An aspartate in a surface loop lay among the light-chain contacts of an antibody Fv designed against a bacterial stage 0 sporulation protein A homolog. All structures and binding outcomes described here were predicted by computation, and none was measured.

Target: MKEKILFVDDDPDIVRLVKETLLDEGFDFVSAEDGEGGIKEAQTSHPDLIILDMQLPDIDGFEICRRLKADEGCKHIPIIMLTGKFKETSDKVEGLVGGADDYVLKPFETHELLARIRAVLREYKHFGPKHLVKDHLDELRRKKKD

Starting design: VH: QVQLKQSDAELVKPGASVKISCKASGYNFTGKFVHWVKQKPEQGLDWIGYIHIESGKIKYNEKFKDKVTLTADKSSSTASMHLNSLTSEDSAVYFCKRHHSSKDYWGQGTTLTVSS VL: DILMTQSHKFMSTSVGDRVSITCKASQDISFAVAWYQQKPGRSPKVLIYSAFLQETGVPDRFTGSGSGTDFTLTISNVQSEDLTDYFCQQSSSPQQTFGVGTKLELK

Structure prediction before any mutation:
């Protein structure tokens, strides 16, 4: 059965690019262009993973993530957030990522996003979300320092 | 190179109506969500609402629902705000804001002066 | 509505200083705060979104922090061009609200 990805982003060019990539890789694809639409789509189509842009036109991405994790029907769905560069490397950043299952820095390549999707889906089957967020956050810190 | 161009400043009489427009100019702009914000001197910013140009979906701040009508023209990628029954309380600078490529772009503002 | 309170309408500082501008939300909004800079006669410019994420092209001296109800914009090494107005804005719901602003002035 094809795994279904919900992509929440208001940029139609990015949505088109990601849709084509994921369909070519054997996923089902649904999208929403704002935060309210993303929550509604998650509740109705029951995706296997949500990719969520931080800068949406209506609601902040962390708030969307918080609402999804509090929703009985959606709280088990892994979330990857698309984000800008982190300036901090402190415990605050680690506390912030605890709500999401992974992050992808923008700008991103579609092969990088695909690799993160596959990693999150693989890990979610075996361990749950905590391992990926910490390891990836450490990697982002190294890239920032380079 | 991306700019949001708003219509020129307006001086109008109480009771009149006015239309303020917001058009994207520049290369490869795809932003579809247009927010409107009112700024009075010494009173800060009030969010008016938004319109999605493609679908026509609208959300209003309740305090502006009877004052403001938002419209959009897909073909020109132009959003417009119509203010009716103008009073001196409507005198302000009005901004449009569009989201594009994970960045907010603001129009230059349109000054509305309602004077008898 | 979610009220955003900036307790100081004016703050005095000097070029080269570190200054912190605060904003308090009337309820828990997680990280759903943006910070804007506005120069006289100009439109607002976003500096920080999601409480701590820096917008593209914003100088590194601008940082944001806080969560829940208490939020801070910090400007390290204040420059003369930074002596202007700063607003917080909540985006916890589609109905957005703004703080009244804090004007940063030369001491």
């Amino acid at each position: 059965m094809k795994e279904k990805i919900l992509f929440v982003d208001d940029d139609p060019d990015i949505v088109r690019l990601v849709k084509e990539t994921l369909l070519d890789e054997g996923f089902d694809f649904v999208s929403a262009e704002d935060g309210e639409g993303g929550i509604k789509e998650a509740q109705t189509s029951h995706p296997d993973l949500i990719i969520l842009d931080m800068q949406l036109p209506d609601i902040d991405g962390f708030e969307i993530c918080r609402r999804l994790k509090a929703d009985e029907g959606c709280k088990h769905i892994p979330i990857i957030m698309l984000t800008g560069k982190f300036k901090e490397t402190s415990d605050k950043v680690e506390g912030l990522v605890g709500g999401a299952d992974d992050y992808v820095l923008k700008p991103f390549e579609t092969h990088e996003l695909l690799a993160r999707i596959r990693a999150v889906l693989r890990e979610y089957k075996h361990f749950g979300p905590k391992h990926l967020v910490k390891d990836h956050l450490d990697e982002l810190r190294r890239k920032k320092k380079d | 190179q991306v700019q949001l161009k708003q219509s020129d400043a307006e001086l109008v009489k109480p009771g009149a109506s006015v239309k303020i427009s917001c058009k994207a100019s520049g290369y490869n702009f795809t932003g579809k969500f247009v927010h409107w914000v009112k700024q009075k001197p010494e009173q800060g910013l009030d969010w008016i609402g938004y319109i999605h140009i493609e679908s026509g979906k609208i959300k209003y701040n309740e305090k502006f629902k009877d004052k403001v009508t938002l419209t959009a023209d897909k073909s020109s990628s132009t959003a417009s705000m119509h203010l009716n029954s103008l009073t001196s309380e409507d005198s302000a600078v009005y901004f449009c804001k569009r989201h594009h490529s994970s960045k907010d772009y603001w129009g230059q503002g349109t000054t509305l002066t309602v004077s008898s | 509505d979610i009220l955003m309170t900036q307790s100081h309408k004016f703050m005095s500082t000097s070029v080269g200083d570190r200054v912190s501008i605060t904003c308090k939300a009337s309820q828990d909004i997680s990280f759903a705060v943006a910070w804007y800079q506005q120069k006289p006669g100009r439109s607002p410019k976003v500096l920080i979104y999601s409480a701590f994420l820096q917008e593209t092209g914003v100088p590194d001296r601008f940082t944001g922090s806080g969560s829940g109800t208490d939020f801070t914009l910090t400007i390290s090494n204040v420059q003369s061009e930074d002596l202007t107005d700063y607003f917080c804005q909540q985006s916890s719901s589609p109905q957005q609200t703004f703080g009244v602003g804090t004007k940063l002035e030369l001491k």

Numbering is sequential along each chain. Binder residues are marked VH or VL, and unmarked residues belong to the target. At the start, that aspartate, Asp60, hydrogen-bonded to VL Ser50 and the VL Ser91 backbone. VL also covered a hydrophobic patch of Met54, Phe62, Phe86 and Leu96, while VH met Pro57 and an acidic stretch comprising Glu33, Asp34 and Glu36.

## Design 1

VL S50G with VL L53D scored far below the starting design. Glycine gave up the serine's hydrogen bond to Asp60 and its packing on Phe62. The new aspartate hydrogen-bonded to Thr83, but replaced a leucine that had rested against Met54 and Phe86, probably poor neighbours for a charge.

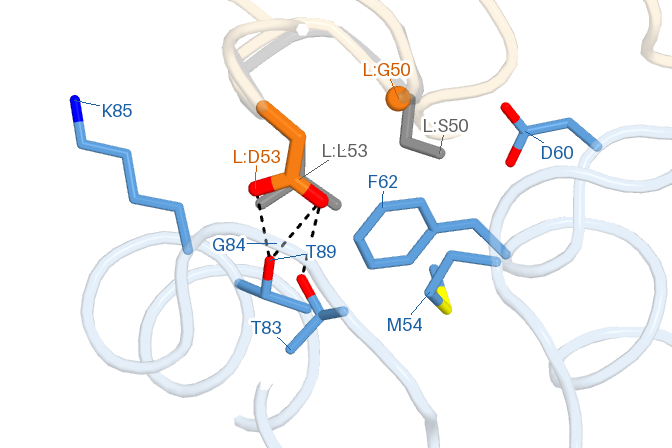
VL L53D and S50G near target Met54, Asp60, Phe62 and Thr83, with old side chains gray, new ones orange and target residues blue. Only one of the repeated predictions is pictured each time, with dashes for its possible hydrogen bonds; the text goes by what most predictions agree on, which may be fewer bonds.

## Design 2

Combining VL Y49Q and VL S92N ranked far worse than the start. The tyrosine had lain against Gln55, and the serine's backbone had hydrogen-bonded to Arg67. The edited Fv could not be placed reliably, so its contacts were unknown.

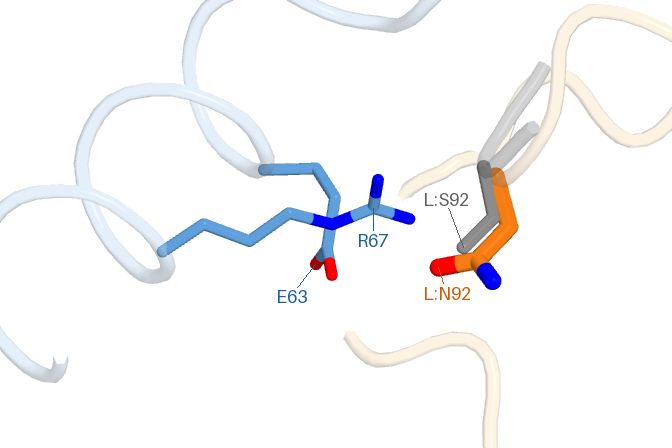
VL S92N beside target Glu63 and Arg67.

## Design 3

VL S50Y plus VL S92V was far inferior to the start by the score. No dependable complex emerged. Tyrosine may have been too large for the serine's place beside Asp60 and Phe62, although the valine could also have contributed.

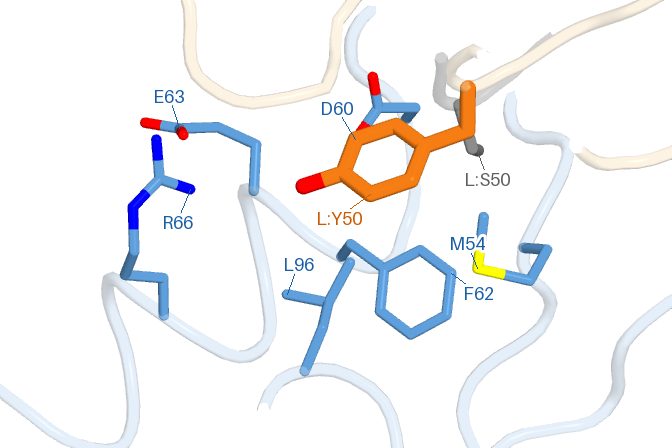
VL S50Y among target Met54, Asp60, Phe62 and Leu96.

## Design 4

With VH K32R and VL F31R, the design scored above the start and became the running best. The lysine had held no stable contact, whereas VH Arg32 formed salt bridges with Asp11 and Asp13 and leaned on Pro12. Its broad guanidinium group plausibly suited this acidic edge. VL Arg31 kept the phenylalanine's contact with Phe62 but lost Leu96. Both edits were carried forward, their separate contributions unresolved.

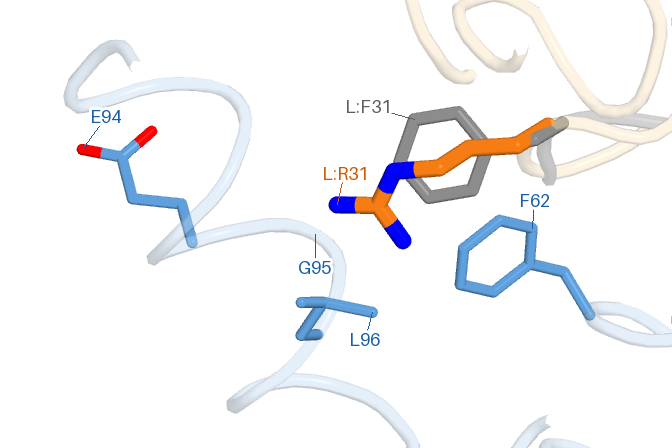
VL F31R near target Phe62, Gly95 and Leu96.

## Design 5

VL R31L and VL V33L together ranked worse than the running best, design 4. VL Leu31 reached Leu96 as well as Phe62, and VL residue 33 had no lasting target contact before or after. Elsewhere, VL Leu53 parted from Thr83. These small shifts did not clearly explain the decline.

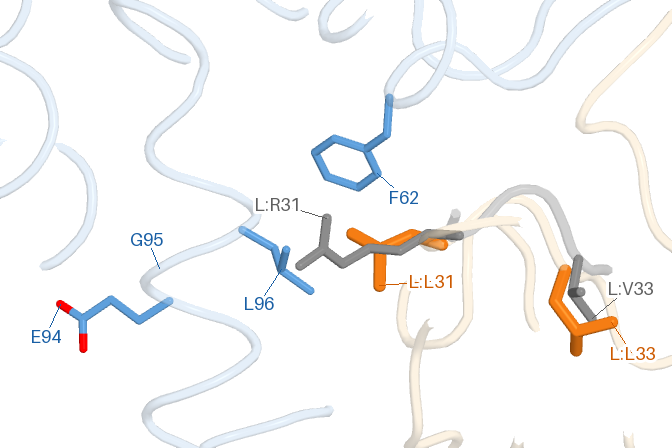
VL R31L and V33L with target Phe62, Gly95 and Leu96.

## Design 6

Pairing VH F33W with VL R31L scored below the running best. Tryptophan retained the phenylalanine's contacts with Glu33, Asp34 and Pro57 but lost Asp10, and the salt bridge from VL Asp60 to target Lys85 disappeared. The leucine again added Leu96, without a net benefit to the design.

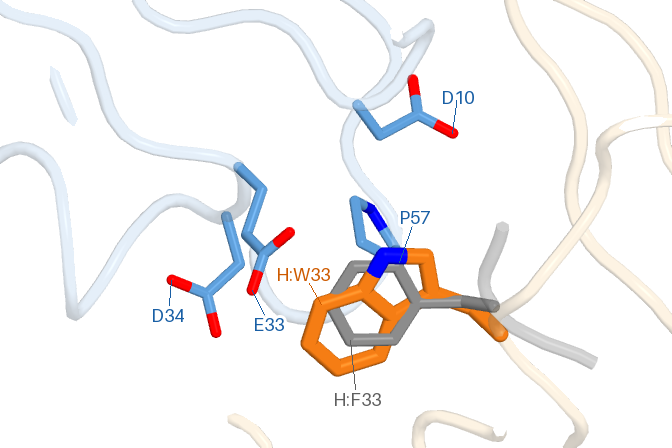
VH F33W against target Asp10, Glu33, Asp34 and Pro57.

## Design 7

VH Y50F with VL S91R ranked about level with the running best and was not retained. Phenylalanine met Asp58 as tyrosine had, suggesting that the hydroxyl was dispensable. Arginine preserved the backbone bond to target Asp60 and added hydrogen bonds to the Leu56 and Pro57 backbones, while VL Gln54 lost its packing against Lys85.

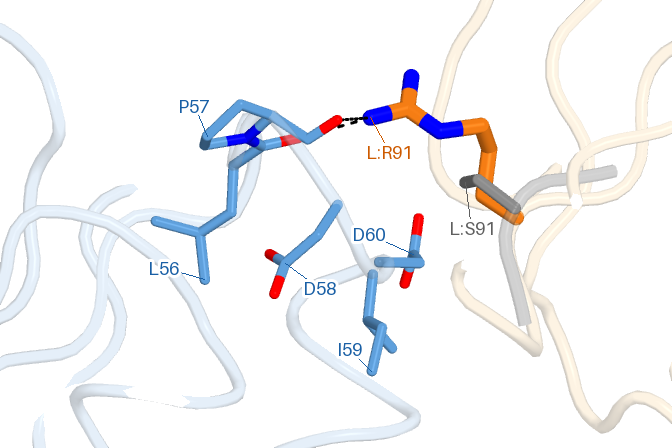
VL S91R along the target loop from Leu56 to Asp60.

## Design 8

After VH S102V and VL Y49N, the design fell far below the running best by the score. Valine could not reproduce the serine's hydrogen bond to Lys106. Asparagine only grazed Gln55, where the tyrosine had covered Met54 and Gln55 and bonded to the Gly84 backbone. Either loss could have mattered.

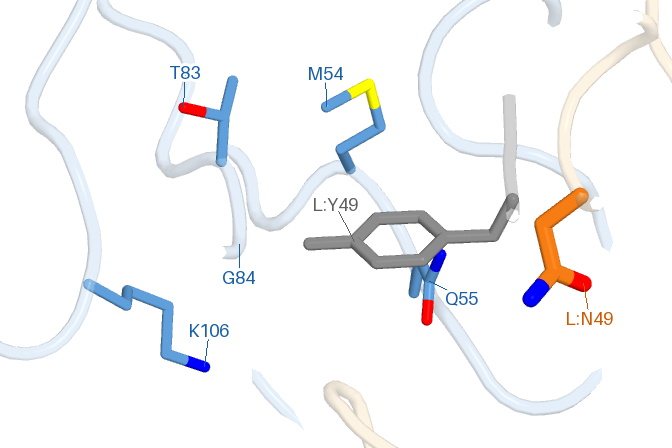
VL Y49N near target Met54, Gln55 and Gly84.

## Design 9

VL R31F plus VL Q54R scored about the same as the running best, which remained design 4. Phenylalanine regained Leu96, and VL Arg54 still bonded to Lys85 through its backbone, an interaction that needs no particular side chain. New backbone bonds to Gln55 and Arg66 may have offset lost links to Asp13 and Gly84.

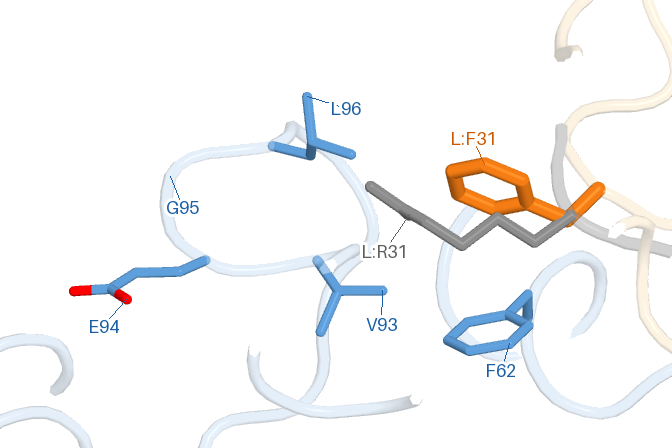
VL R31F beside target Phe62 and Val93 through Leu96.

## Design 10

The combination of VL R31Y and VL S50K ranked far worse than the running best. Tyrosine exchanged Phe62 for Leu96. Lysine formed a salt bridge with target Asp60 and stretched across the hydrophobic patch, but VH Arg32 lost its bridges to Asp11 and Asp13. Accommodating the longer side chain may have shifted the Fv at the expense of distant contacts.

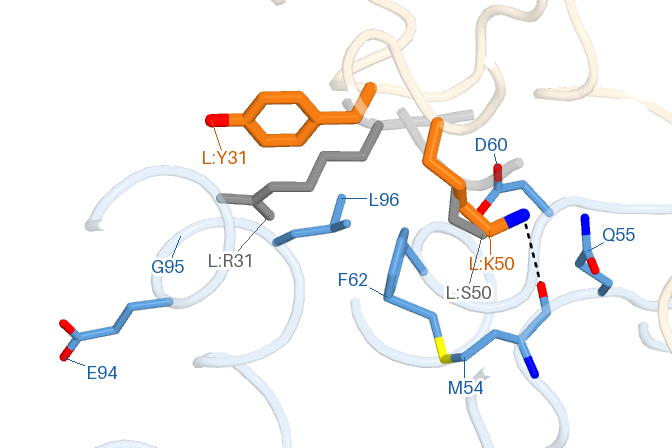
VL S50K and R31Y with target Met54, Asp60, Phe62 and Leu96.

## Design 11

VH H100F with VL S50L was far inferior to the running best by the score. The histidine had only brushed Asp11, while the serine had bonded to Asp60, which a leucine side chain cannot do. Without a trustworthy model of the complex, the cause remained uncertain.

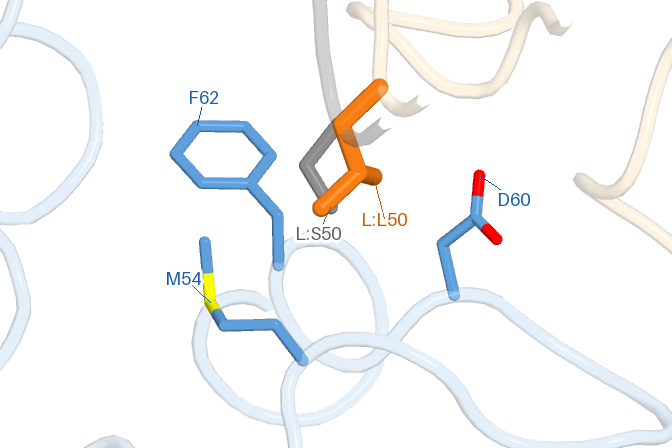
VL S50L near target Met54, Asp60 and Phe62.

## Design 12

Introducing VL A32H and VL S50W gave a score far below the running best. Both original residues were small and sat against target Asp60. Bulky rings probably crowded that space, though the new arrangement was too uncertain to show it.

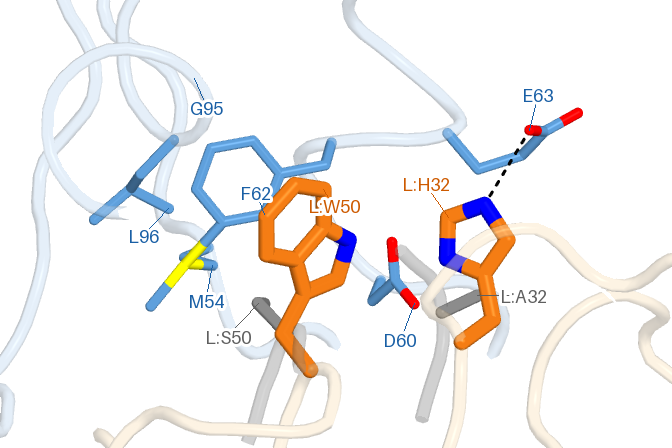
VL S50W and A32H around target Met54, Asp60 and Phe62.

## Design 13

VL E55L and VL S91Y ranked far worse than the running best. Leucine forfeited the glutamate's hydrogen bond to Gln55. Tyrosine lay against Ile59 and Asp60 and hydrogen-bonded to the latter, but the serine's backbone-to-backbone bond was gone. The added packing apparently did not compensate.

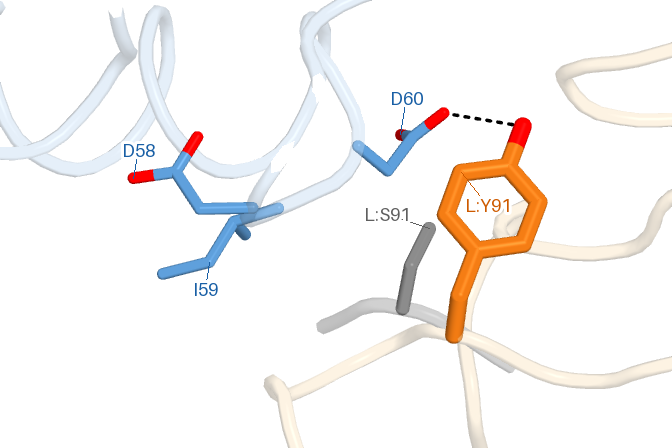
VL S91Y beside target Asp58, Ile59 and Asp60.

## Design 14

VL S30T with VL V33G was superior to design 4 by the score and became the running best. Threonine, larger by a methyl group, settled against Arg66, which serine had only skimmed. Glycine, like the valine, had no persistent target contact, so any effect was presumably indirect, perhaps through loop shape. Elsewhere, VH His100 gained a hydrogen bond to Asp11, and VL Phe52 and the VL Gly64 backbone engaged Lys92. Neither edit was tested alone.

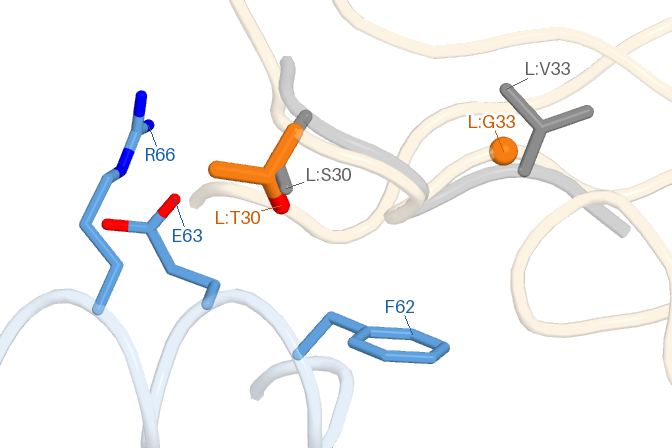
VL S30T and V33G with target Phe62, Glu63 and Arg66.

## Design 15

The reversions VH R32K and VL R31F scored far below the new running best. Lysine lost the arginine's salt bridge to Asp11 and its contact with Pro12, and phenylalanine traded Gly95 for Leu96. The links from VH His100 to Asp11 and from VL Asp28 to the Arg66 side chain also disappeared. This supported the value of the arginines as a pair.

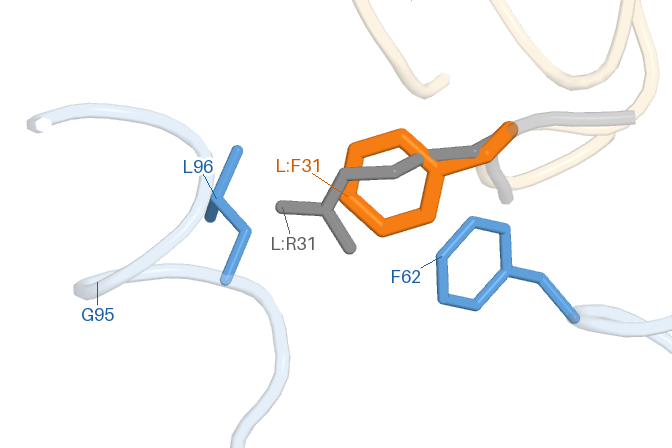
VL R31F near target Phe62, Gly95 and Leu96.

## Design 16

With VH H52N and VL R31F, the design ranked worse than the running best. Asparagine hydrogen-bonded to Glu33, where histidine had packed, and phenylalanine spread over Phe62, Lys92, Val93 and Leu96. However, VH Arg32 switched its salt bridge from Asp11 to Glu33, and VH His100 also released Asp11, which may have outweighed those gains.

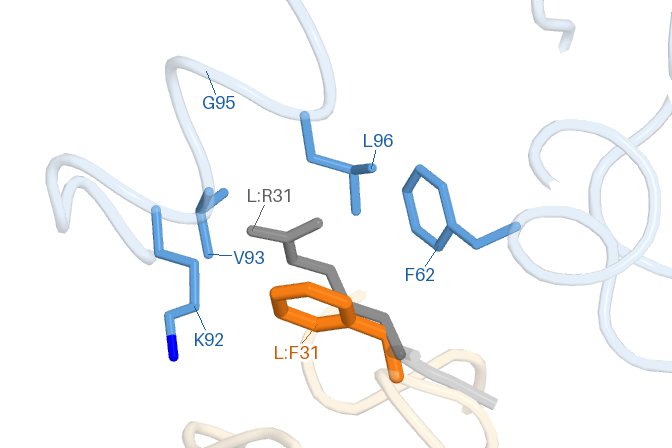
VL R31F among target Phe62, Lys92, Val93 and Leu96.

## Final design and target preferences

Design 14 was the best overall, carrying VH K32R and VL S30T, F31R and V33G. It ranked far better than the start, and its interface was predicted with confidence.

Final design: VH: QVQLKQSDAELVKPGASVKISCKASGYNFTGRFVHWVKQKPEQGLDWIGYIHIESGKIKYNEKFKDKVTLTADKSSSTASMHLNSLTSEDSAVYFCKRHHSSKDYWGQGTTLTVSS VL: DILMTQSHKFMSTSVGDRVSITCKASQDITRAGAWYQQKPGRSPKVLIYSAFLQETGVPDRFTGSGSGTDFTLTISNVQSEDLTDYFCQQSSSPQQTFGVGTKLELK

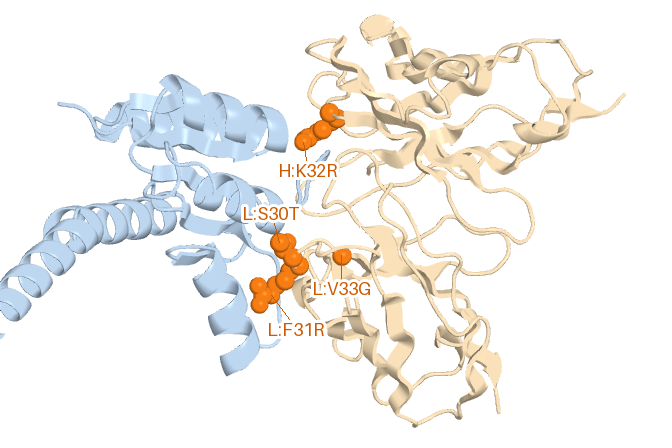
The final complex, with the target pale blue, the binder pale orange and side chains that differ from the start as orange spheres.

The predictions favoured positive side chains facing the target's acidic edges, with VH Arg32 at Asp11, VH Lys57 at Asp34 and VH Lys59 at Glu36. Arginines at VH 32 and VL 31 were favoured together, as were VL Thr30 and VL Gly33. The hydrophobic patch was best served by aromatic or aliphatic cover from VL Tyr49, VL Phe52 and VL Leu53, with VH Phe33 on Pro57 and VL Glu55 as a polar partner for Gln55.

Around target Asp60, the predictions favoured small residues, namely VL Ala32 and the hydrogen-bonding VL Ser50, along with an intact backbone bond from VL 91. Every design that replaced VL Ser50, or put an amide side chain in place of VL Tyr49, ranked far worse, though each carried a second edit. The predictions argued against those changes, and against gaining hydrophobic contact near Leu96 at the cost of the polar links to Asp11.